# Shaping a nanobody against a helical face of EspC

An arginine projected from a helical face of the target, with leucines beside it and acidic side chains nearby. The target was the excreted virulence factor EspC from Micromonospora, and the binder was a 125-residue nanobody.

Target sequence: MARVVDPDGLRDAGTNLQDVSDRFLTELRTFLTDLQGFGAPWGGDDIGSLIGAACEEVTAYAAECFESAIEELGVVGVDLNRMAHLIDEDERAVAERLAGLGQQLG

Starting nanobody: QVQLQESGGGLVQAGGSLRLSCAASGRTDIIREMGWFRQAPGKEREFVATILIRTGPTYYTDSVKGRFTISRDNAKNTVYLQMNSLKPDDTAVYYCAARRPPSAISFGPESFDYWGQGTQVTVSS

Folding the sequences together gives this model.
């Protein structure tokens, strides 16, 4: 009677991934907002402008990478919850069939 | 799919308060974020506020910070927008919006998947 797949475990994992994705999104939004609040600490001279441009480019690339990870975690989380639901539905259908067979054999 | 139904709009005097509700139905288990946009006559639809449904963080456009509060009741699949200290500039059709796990950090209307029909809010002087 060992279960190969645990729908409660899948549901917990799906919920945890969605929560992690939400926390990641929240922290990224906070970081980008705080970064905008610093203005241009490198200054407006030629050297400061070069540093600012490089930082903006790295920040934009990093934000794209993190956004992709946030999306993937969220999608996998939803998919795991859907899989748990489908397993519960399948187990209910099998139980109903077995109950119907018991009545026929009785 | 997901269906959104707004309520609570109406006419209110400047300085007054109004509370909007948005009830979600259908596949509500896939909704990550819900919020409010508004569209004044002759203007583009603009972001007002959102909330992450599972975890609760909220975000507001600058012009409503301190006056509007978004909140949620997950048992009812409903979000609320409490609008205080209303100004004539707040007059608009308010739309409820929702999105699935996000591909975007931003709050542009193009990133939201589901929309309500809108509710009119009119603030008279």
């Amino acid at each position: 009677m060992a279960r190969v797949v645990d729908p409660d475990g899948l549901r917990d994992a799906g919920t945890n991934l969605q929560d992690v994705s939400d926390r990641f999104l929240t922290e990224l939004r906070t970081f980008l907002t705080d970064l905008q609040g610093f203005g241009a600490p490198w200054g407006g001279d030629d050297i400061g402008s070069l540093i600012g441009a490089a930082c903006e480019e790295v920040t934009a690339y990093a934000a794209e990478c993190f956004e992709s990870a946030i999306e993937e975690l969220g999608v996998v989380g939803v998919d795991l919850n859907r899989m748990a639901h489908l397993i519960d539905e399948d187990e209910r259908a099998v139980a109903e069939r077995l109950a119907g067979l018991g009545q026929q054999l009785g | 799919q997901v269906q959104l139904q707004e309520s609570g709009g109406g006419l209110v005097q400047a300085g007054g308060s109004l509370r909007l509700s948005c009830a979600a139905s259908g596949r509500t288990d896939i909704i990550r974020e819900m919020g409010w946009f508004r569209q004044a006559p002759g203007k583009e639809r603009e972001f007002v506020a959102t909330i992450l449904i599972r975890t609760g963080p909220t975000y507001y456009t600058d012009s409503v910070k301190g006056r509007f509060t978004i909140s949620r009741d997950n048992a009812k699949n409903t979000v609320y927008l409490q609008m205080n200290s209303l100004k004539p500039d707040d007059t608009a059709v308010y739309y409820c919006a929702a999105r699935r796990p996000p591909s975007a950090i931003s709050f542009g209307p193009e990133s939201f998947d589901y929309w309500g029909q809108g509710t009119q809010v009119t603030v008279s002087s």

Nothing was measured: all structures and effects on binding came from computation. Residues were numbered sequentially along each chain, without an antibody scheme.

That arginine, target R29, initially met all three binding loops: E33 in CDR1, Y59 in CDR2, and I105 and F107 in CDR3. Each candidate was made from, and compared with, the best design so far, called the parent sequence. All mutations were in the nanobody, and only improvements were carried forward.

## E33→D + P57→I

E33 formed a salt bridge with target R29, while P57 in CDR2 rested against target T26. Relative to the parent sequence, the pair was predicted to bind worse. No reliable binding arrangement emerged. The shorter aspartate may have reached the arginine poorly, but this candidate could not separate the two mutations.

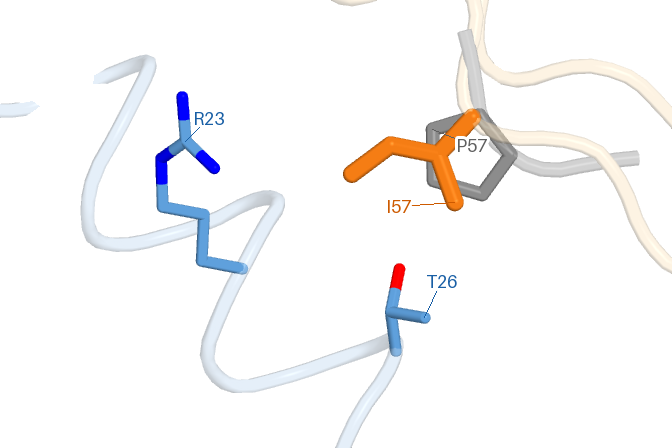
P57→I near target R23 and T26, with the old side chain gray, the new one orange and target residues blue. Throughout, dashed lines are the polar contacts of just the one model drawn; the text counts only contacts that most of the models share.

## S103→N

S103 in CDR3 only grazed target E67 and E71. With asparagine in place, predicted binding was about maintained. N103 brushed those residues and target L25 and R29, apparently too lightly to matter.

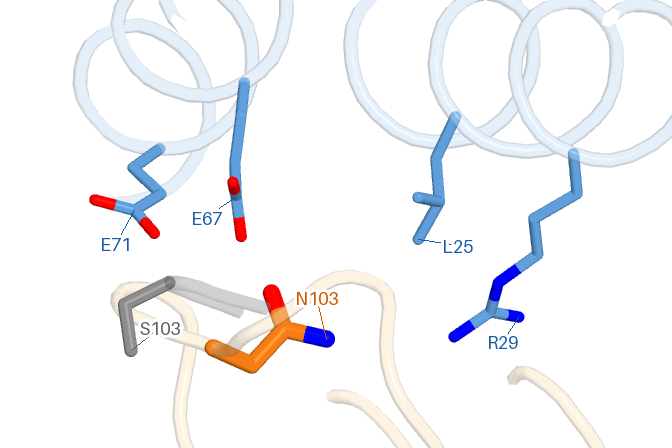
S103→N beside target L25, R29, E67 and E71.

## E33→S

Serine replaced the glutamate paired with target R29. In silico, affinity fell sharply. The complex could not be placed with confidence, plausibly because serine had neither the charge nor the reach for a salt bridge.

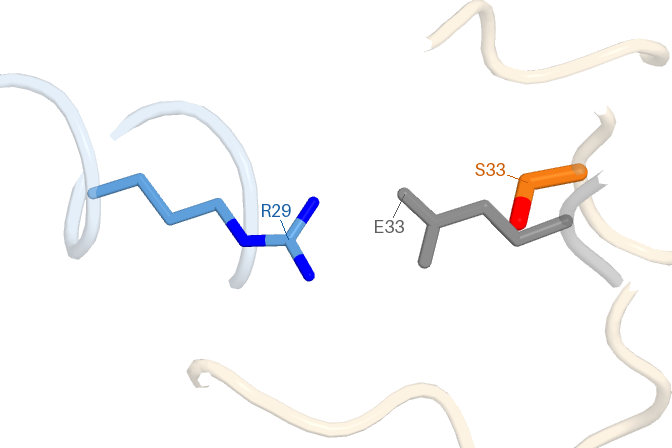
E33→S opposite target R29.

## E33→Q + I105→E

E33 paired with target R29, while I105 lay against target L28 and E67 and made backbone hydrogen bonds with R29 and E67. The computed call was that binding went down. The pose was uncertain. Neutralizing the salt bridge and bringing an acid near target E67 could each have contributed.

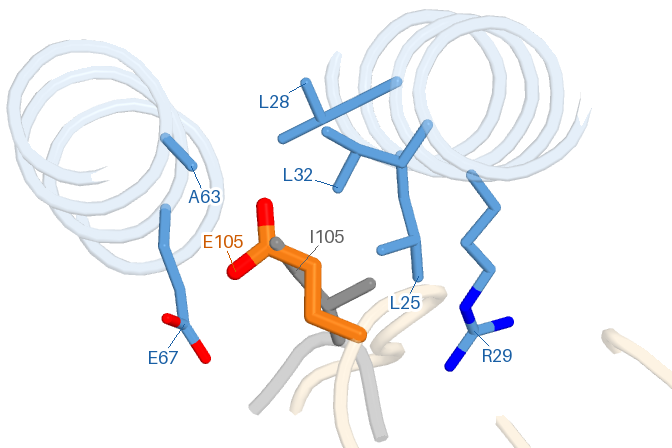
I105→E laid onto the parent's pose, near target L28, R29 and E67.

## T55→P + I105→P

T55 in CDR2 touched and hydrogen-bonded to target D22, and I105 made backbone bonds with target R29 and E67. Compared with the parent sequence, this candidate was expected to bind far worse. It gave no dependable pose. Proline lacks both a hydroxyl and a backbone amide hydrogen and restricts loop shape, so either site could have suffered.

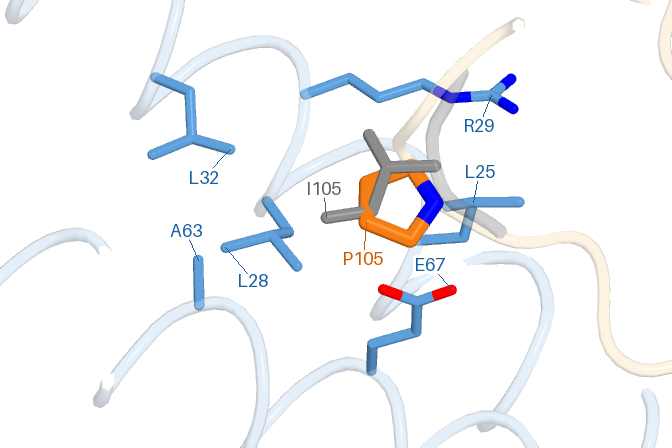
I105→P among target L28, R29, L32 and E67.

## R32→G

R32 in CDR1 hydrogen-bonded to target S21 and formed a salt bridge with target D22. With the mutation applied, modelled binding was roughly unchanged. Glycine made no lasting contact, suggesting that the arginine's bonds brought little net benefit here. Exposed polar contacts often only repay the cost of displacing water.

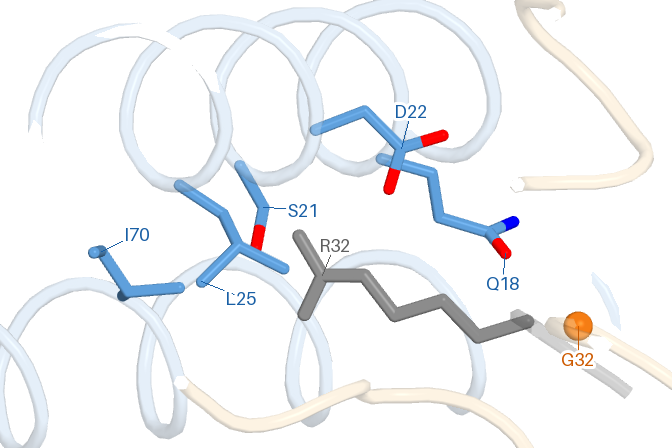
R32→G near target Q18, S21 and D22.

## E33→Q

This time the glutamate facing target R29 alone became an amide. Computed affinity dropped steeply, and no trustworthy pose remained. Glutamine preserved the length and could still hydrogen-bond, which pointed to negative charge as the missing feature. The contacts did not explain why the earlier pairing with I105→E had cost less.

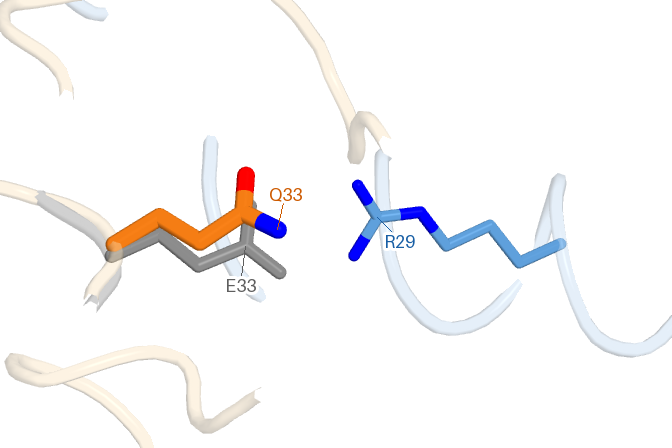
E33→Q laid onto the parent's pose beside target R29.

## L52→W

L52 in CDR2 nestled against target D22 and L25. The prediction for tryptophan was that binding went down. No convincing arrangement was found; the large indole ring probably crowded a space that suited leucine.

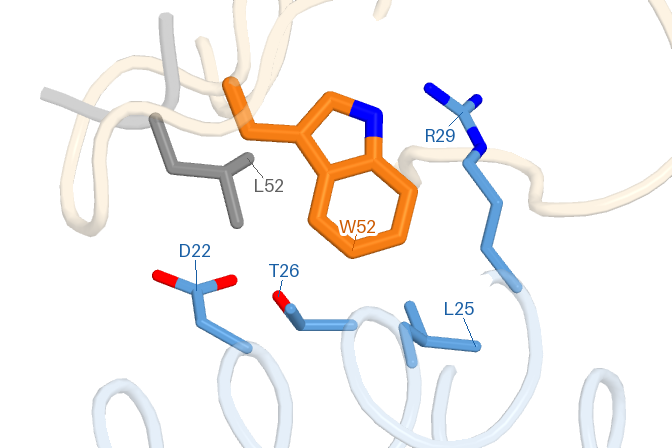
L52→W against target D22, L25, T26 and R29.

## E33→L

Leucine took the place of the acidic partner of target R29. Relative to the parent sequence, predicted binding was far worse. The geometry was unresolved, but a hydrocarbon could not offset the arginine's charge, consistent with the serine and glutamine results.

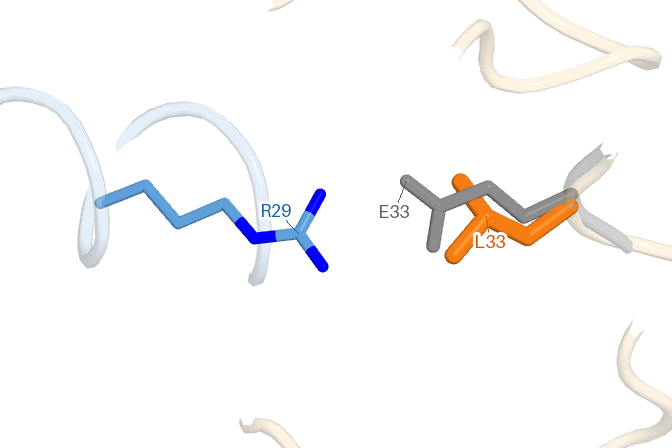
E33→L superimposed on the parent's pose at target R29.

## R54→S

R54 in CDR2 leaned on target Q18 and formed a salt bridge with target D19. With serine there, predicted binding was enhanced, and this candidate became the parent sequence.

S54 only skimmed target Q18 and D22. Elsewhere, A104 gained packing against target L25, and I105 against target E64. Hydrogen bonds from R32 to target S21 and from the I105 backbone to target E67 were lost, as was the packing of P57 on target T26. The smaller side chain may have let the loops settle more favorably, although no single contact explained the gain.

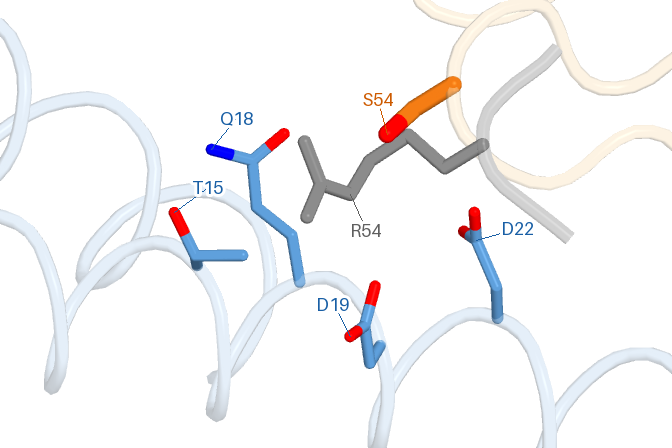
R54→S near target T15, Q18, D19 and D22.

## S103→L

In the new parent, S103 made a backbone hydrogen bond with target R29 and also bonded to target E67. In silico, leucine lowered affinity. L103 lay against target L25 and the pose shifted. Contacts formed with target D19 and T26, but binder L52 and P102 left target L25, and binder P101 left target E71. The new packing apparently did not repay what it displaced.

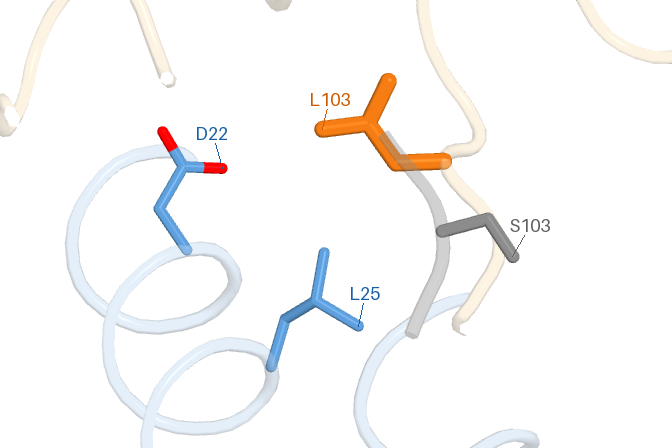
S103→L near target D22 and L25, with the old binder laid onto the new pose.

## L52→N

Asparagine replaced the leucine touching target D22 and L25. The computed call was that binding went far down. No pose was secure. Since the two side chains were similar in size, the likely cause was lost hydrophobic surface.

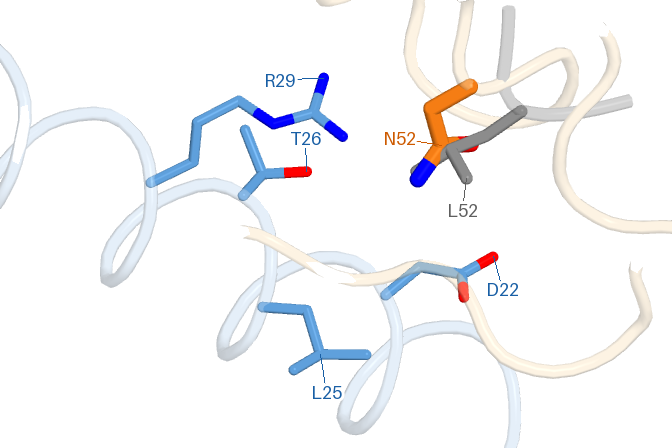
L52→N facing target D22, L25, T26 and R29.

## P101→R + I105→L

In CDR3, P101 rested on target E71, and I105 on target E64 and E67. Against the parent sequence, the pair was predicted to bind better, and both mutations were kept.

R101 retained the packing on target E71 and added a salt bridge to it. L105 kept its neighbors and also reached target A63, while A104 lost its contact with target L25. Charge pairing and a better-fitting hydrophobic shape were both plausible causes, but neither mutation was tested alone.

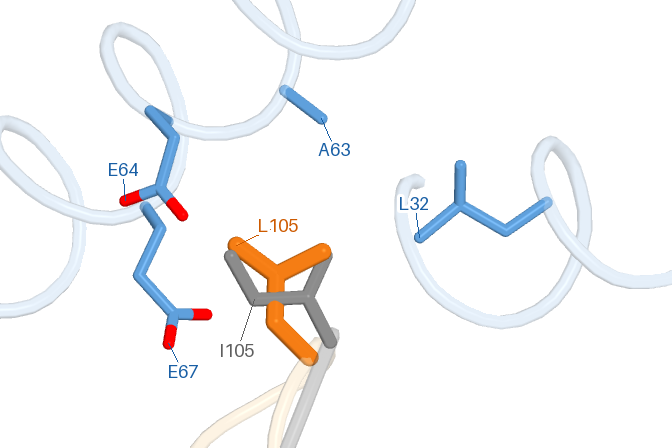
I105→L beside target L32, A63, E64 and E67.

## R32→L + T55→N

R32 now lay along target Q18 and V78 and paired with D22. T55 touched target D19 and D22, hydrogen-bonding to the latter. With both mutations applied, expected binding was greatly reduced. The pose was unreliable. Disturbing two partners of target D22 together may have been too costly, though either change could have dominated.

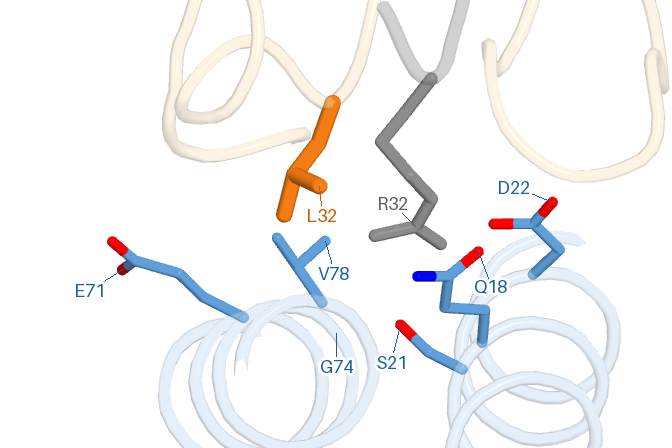
R32→L among target Q18, D22 and V78.

## L52→M

L52 still sat against target D22 and L25. Methionine lowered the computed affinity. It kept both contacts, and A104 regained target L25, but Y59 lost its packing on target R29. These changes did not clearly explain the decline; a flexible, unbranched chain perhaps fitted less snugly.

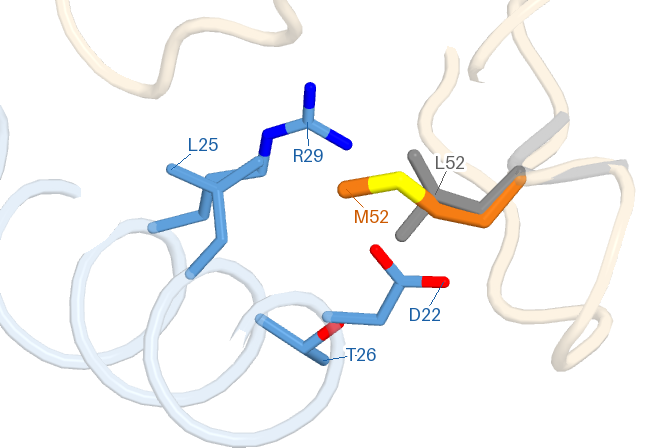
L52→M next to target D22, L25, T26 and R29.

## A104→Y

A104 in CDR3 was tucked against target L28 and R29, with a backbone hydrogen bond to target E67. The prediction was that binding went sharply down. No credible pose emerged, probably because the aromatic ring could not fit where a methyl group had sat.

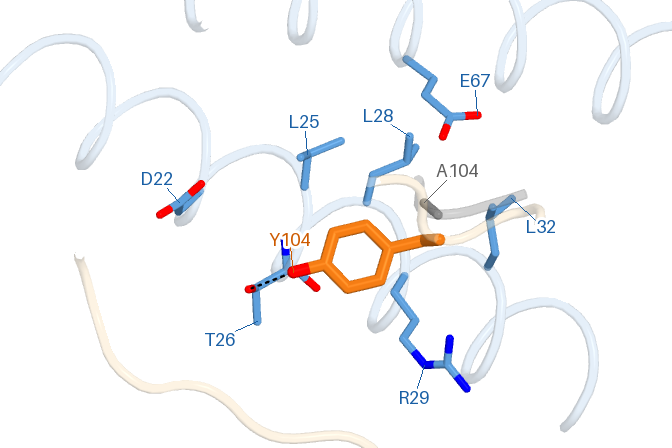
A104→Y amid target L25, L28, R29 and E67.

## R32→G + L52→D

Both original residues met target D22, R32 through a salt bridge and L52 through packing. Relative to the parent sequence, modelled binding was far worse, with no settled arrangement. R32→G had been tolerated in an earlier parent, so suspicion fell on placing an acid beside target D22 and L25, though L52→D was never isolated.

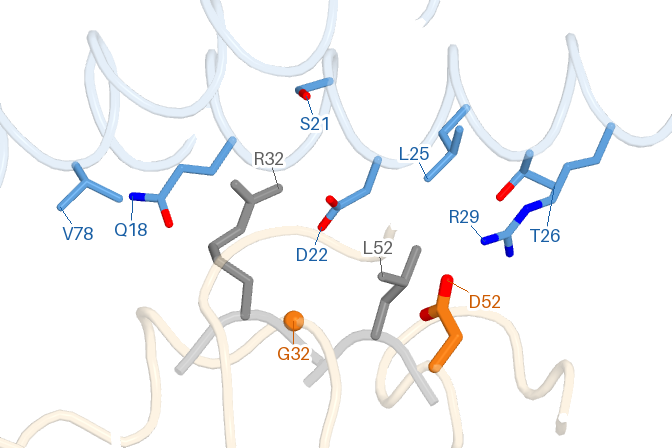
R32→G + L52→D near target Q18, D22, L25 and V78.

## R27→L + E33→I

R27 in CDR1 sat near the like charge of target R82, and E33 paired with target R29. With both replaced, predicted binding was much reduced. The complex was poorly defined. Losing the salt bridge probably outweighed any relief of repulsion, leaving the effect of R27→L itself unknown.

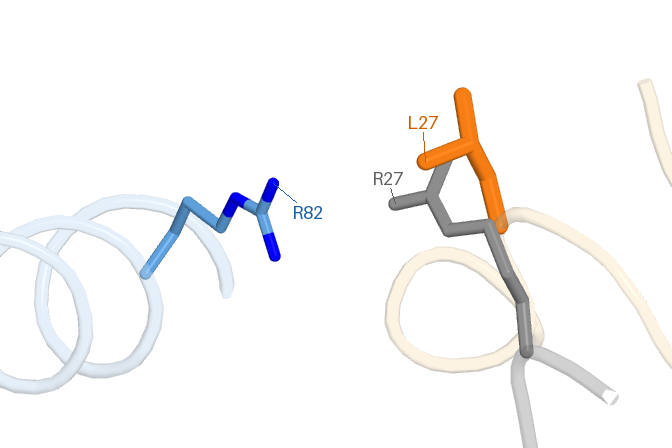
R27→L opposite target R82.

## P57→I

By this point P57 made only glancing contact with target T26. In silico, isoleucine raised affinity, and the mutation was kept.

I57 packed against target T26. Binder D29 gained a salt bridge with target R82, S54 a hydrogen bond to target D19, and T55 a backbone bond to target D22, while Y59 lost its packing on target R29. A branched side chain and a freer backbone may have seated CDR2 better. In hindsight, E33→D was the likelier liability in the first candidate, although the parent sequences differed.

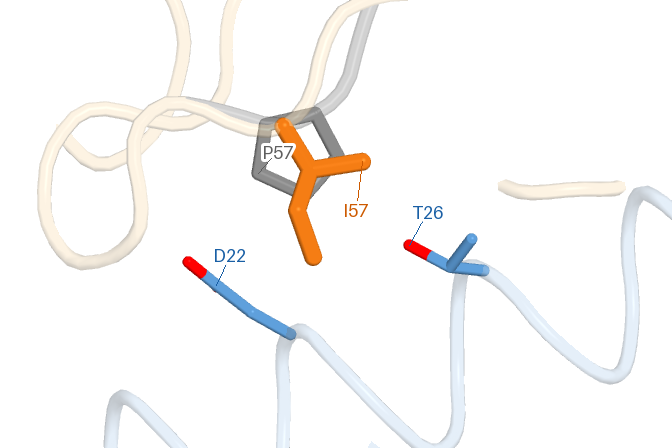
P57→I beside target D22 and T26.

## R54→S + P57→I + P101→R + I105→L

The best design carried these four mutations. It was predicted to bind far better than the starting nanobody, with moderate confidence in its modelled interface.

Final nanobody: QVQLQESGGGLVQAGGSLRLSCAASGRTDIIREMGWFRQAPGKEREFVATILISTGITYYTDSVKGRFTISRDNAKNTVYLQMNSLKPDDTAVYYCAARRRPSALSFGPESFDYWGQGTQVTVSS

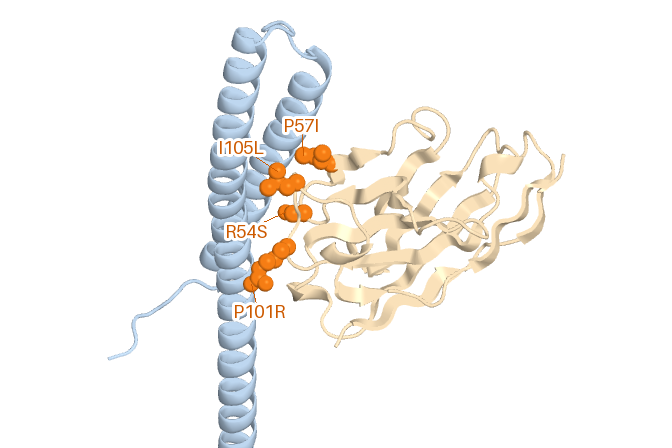
The final complex, with the target pale blue, the binder pale orange and the side chains that differ from the start as orange spheres.

## What the predictions favored

Above all, the predictions favored glutamate at binder position 33, opposite target R29. Every neutral replacement lost ground, as did the candidate containing aspartate. Around that salt bridge they favored closely fitted hydrophobic groups: leucine at 52 against target D22 and L25, a small alanine at 104 against target L28 and R29, and isoleucine at 57 on target T26.

Along the target stretch from A63 to E71, binder arginine at 101 and leucine at 105 were favored as a pair, and a small polar residue suited 103. Near target D19 and D22, serine was preferred to arginine at 54. Threonine at 55 supplied hydrogen bonds but was never changed alone, while binder R32 was dispensable in the starting design.

The changes to avoid were removing the charge at 33, altering the size, shape or polarity of 52, and placing leucine at 103 or a bulky ring at 104. Prolines at 55 and 105, and an acid at 105, remained suspect, having appeared only in double mutants with weaker predicted binding.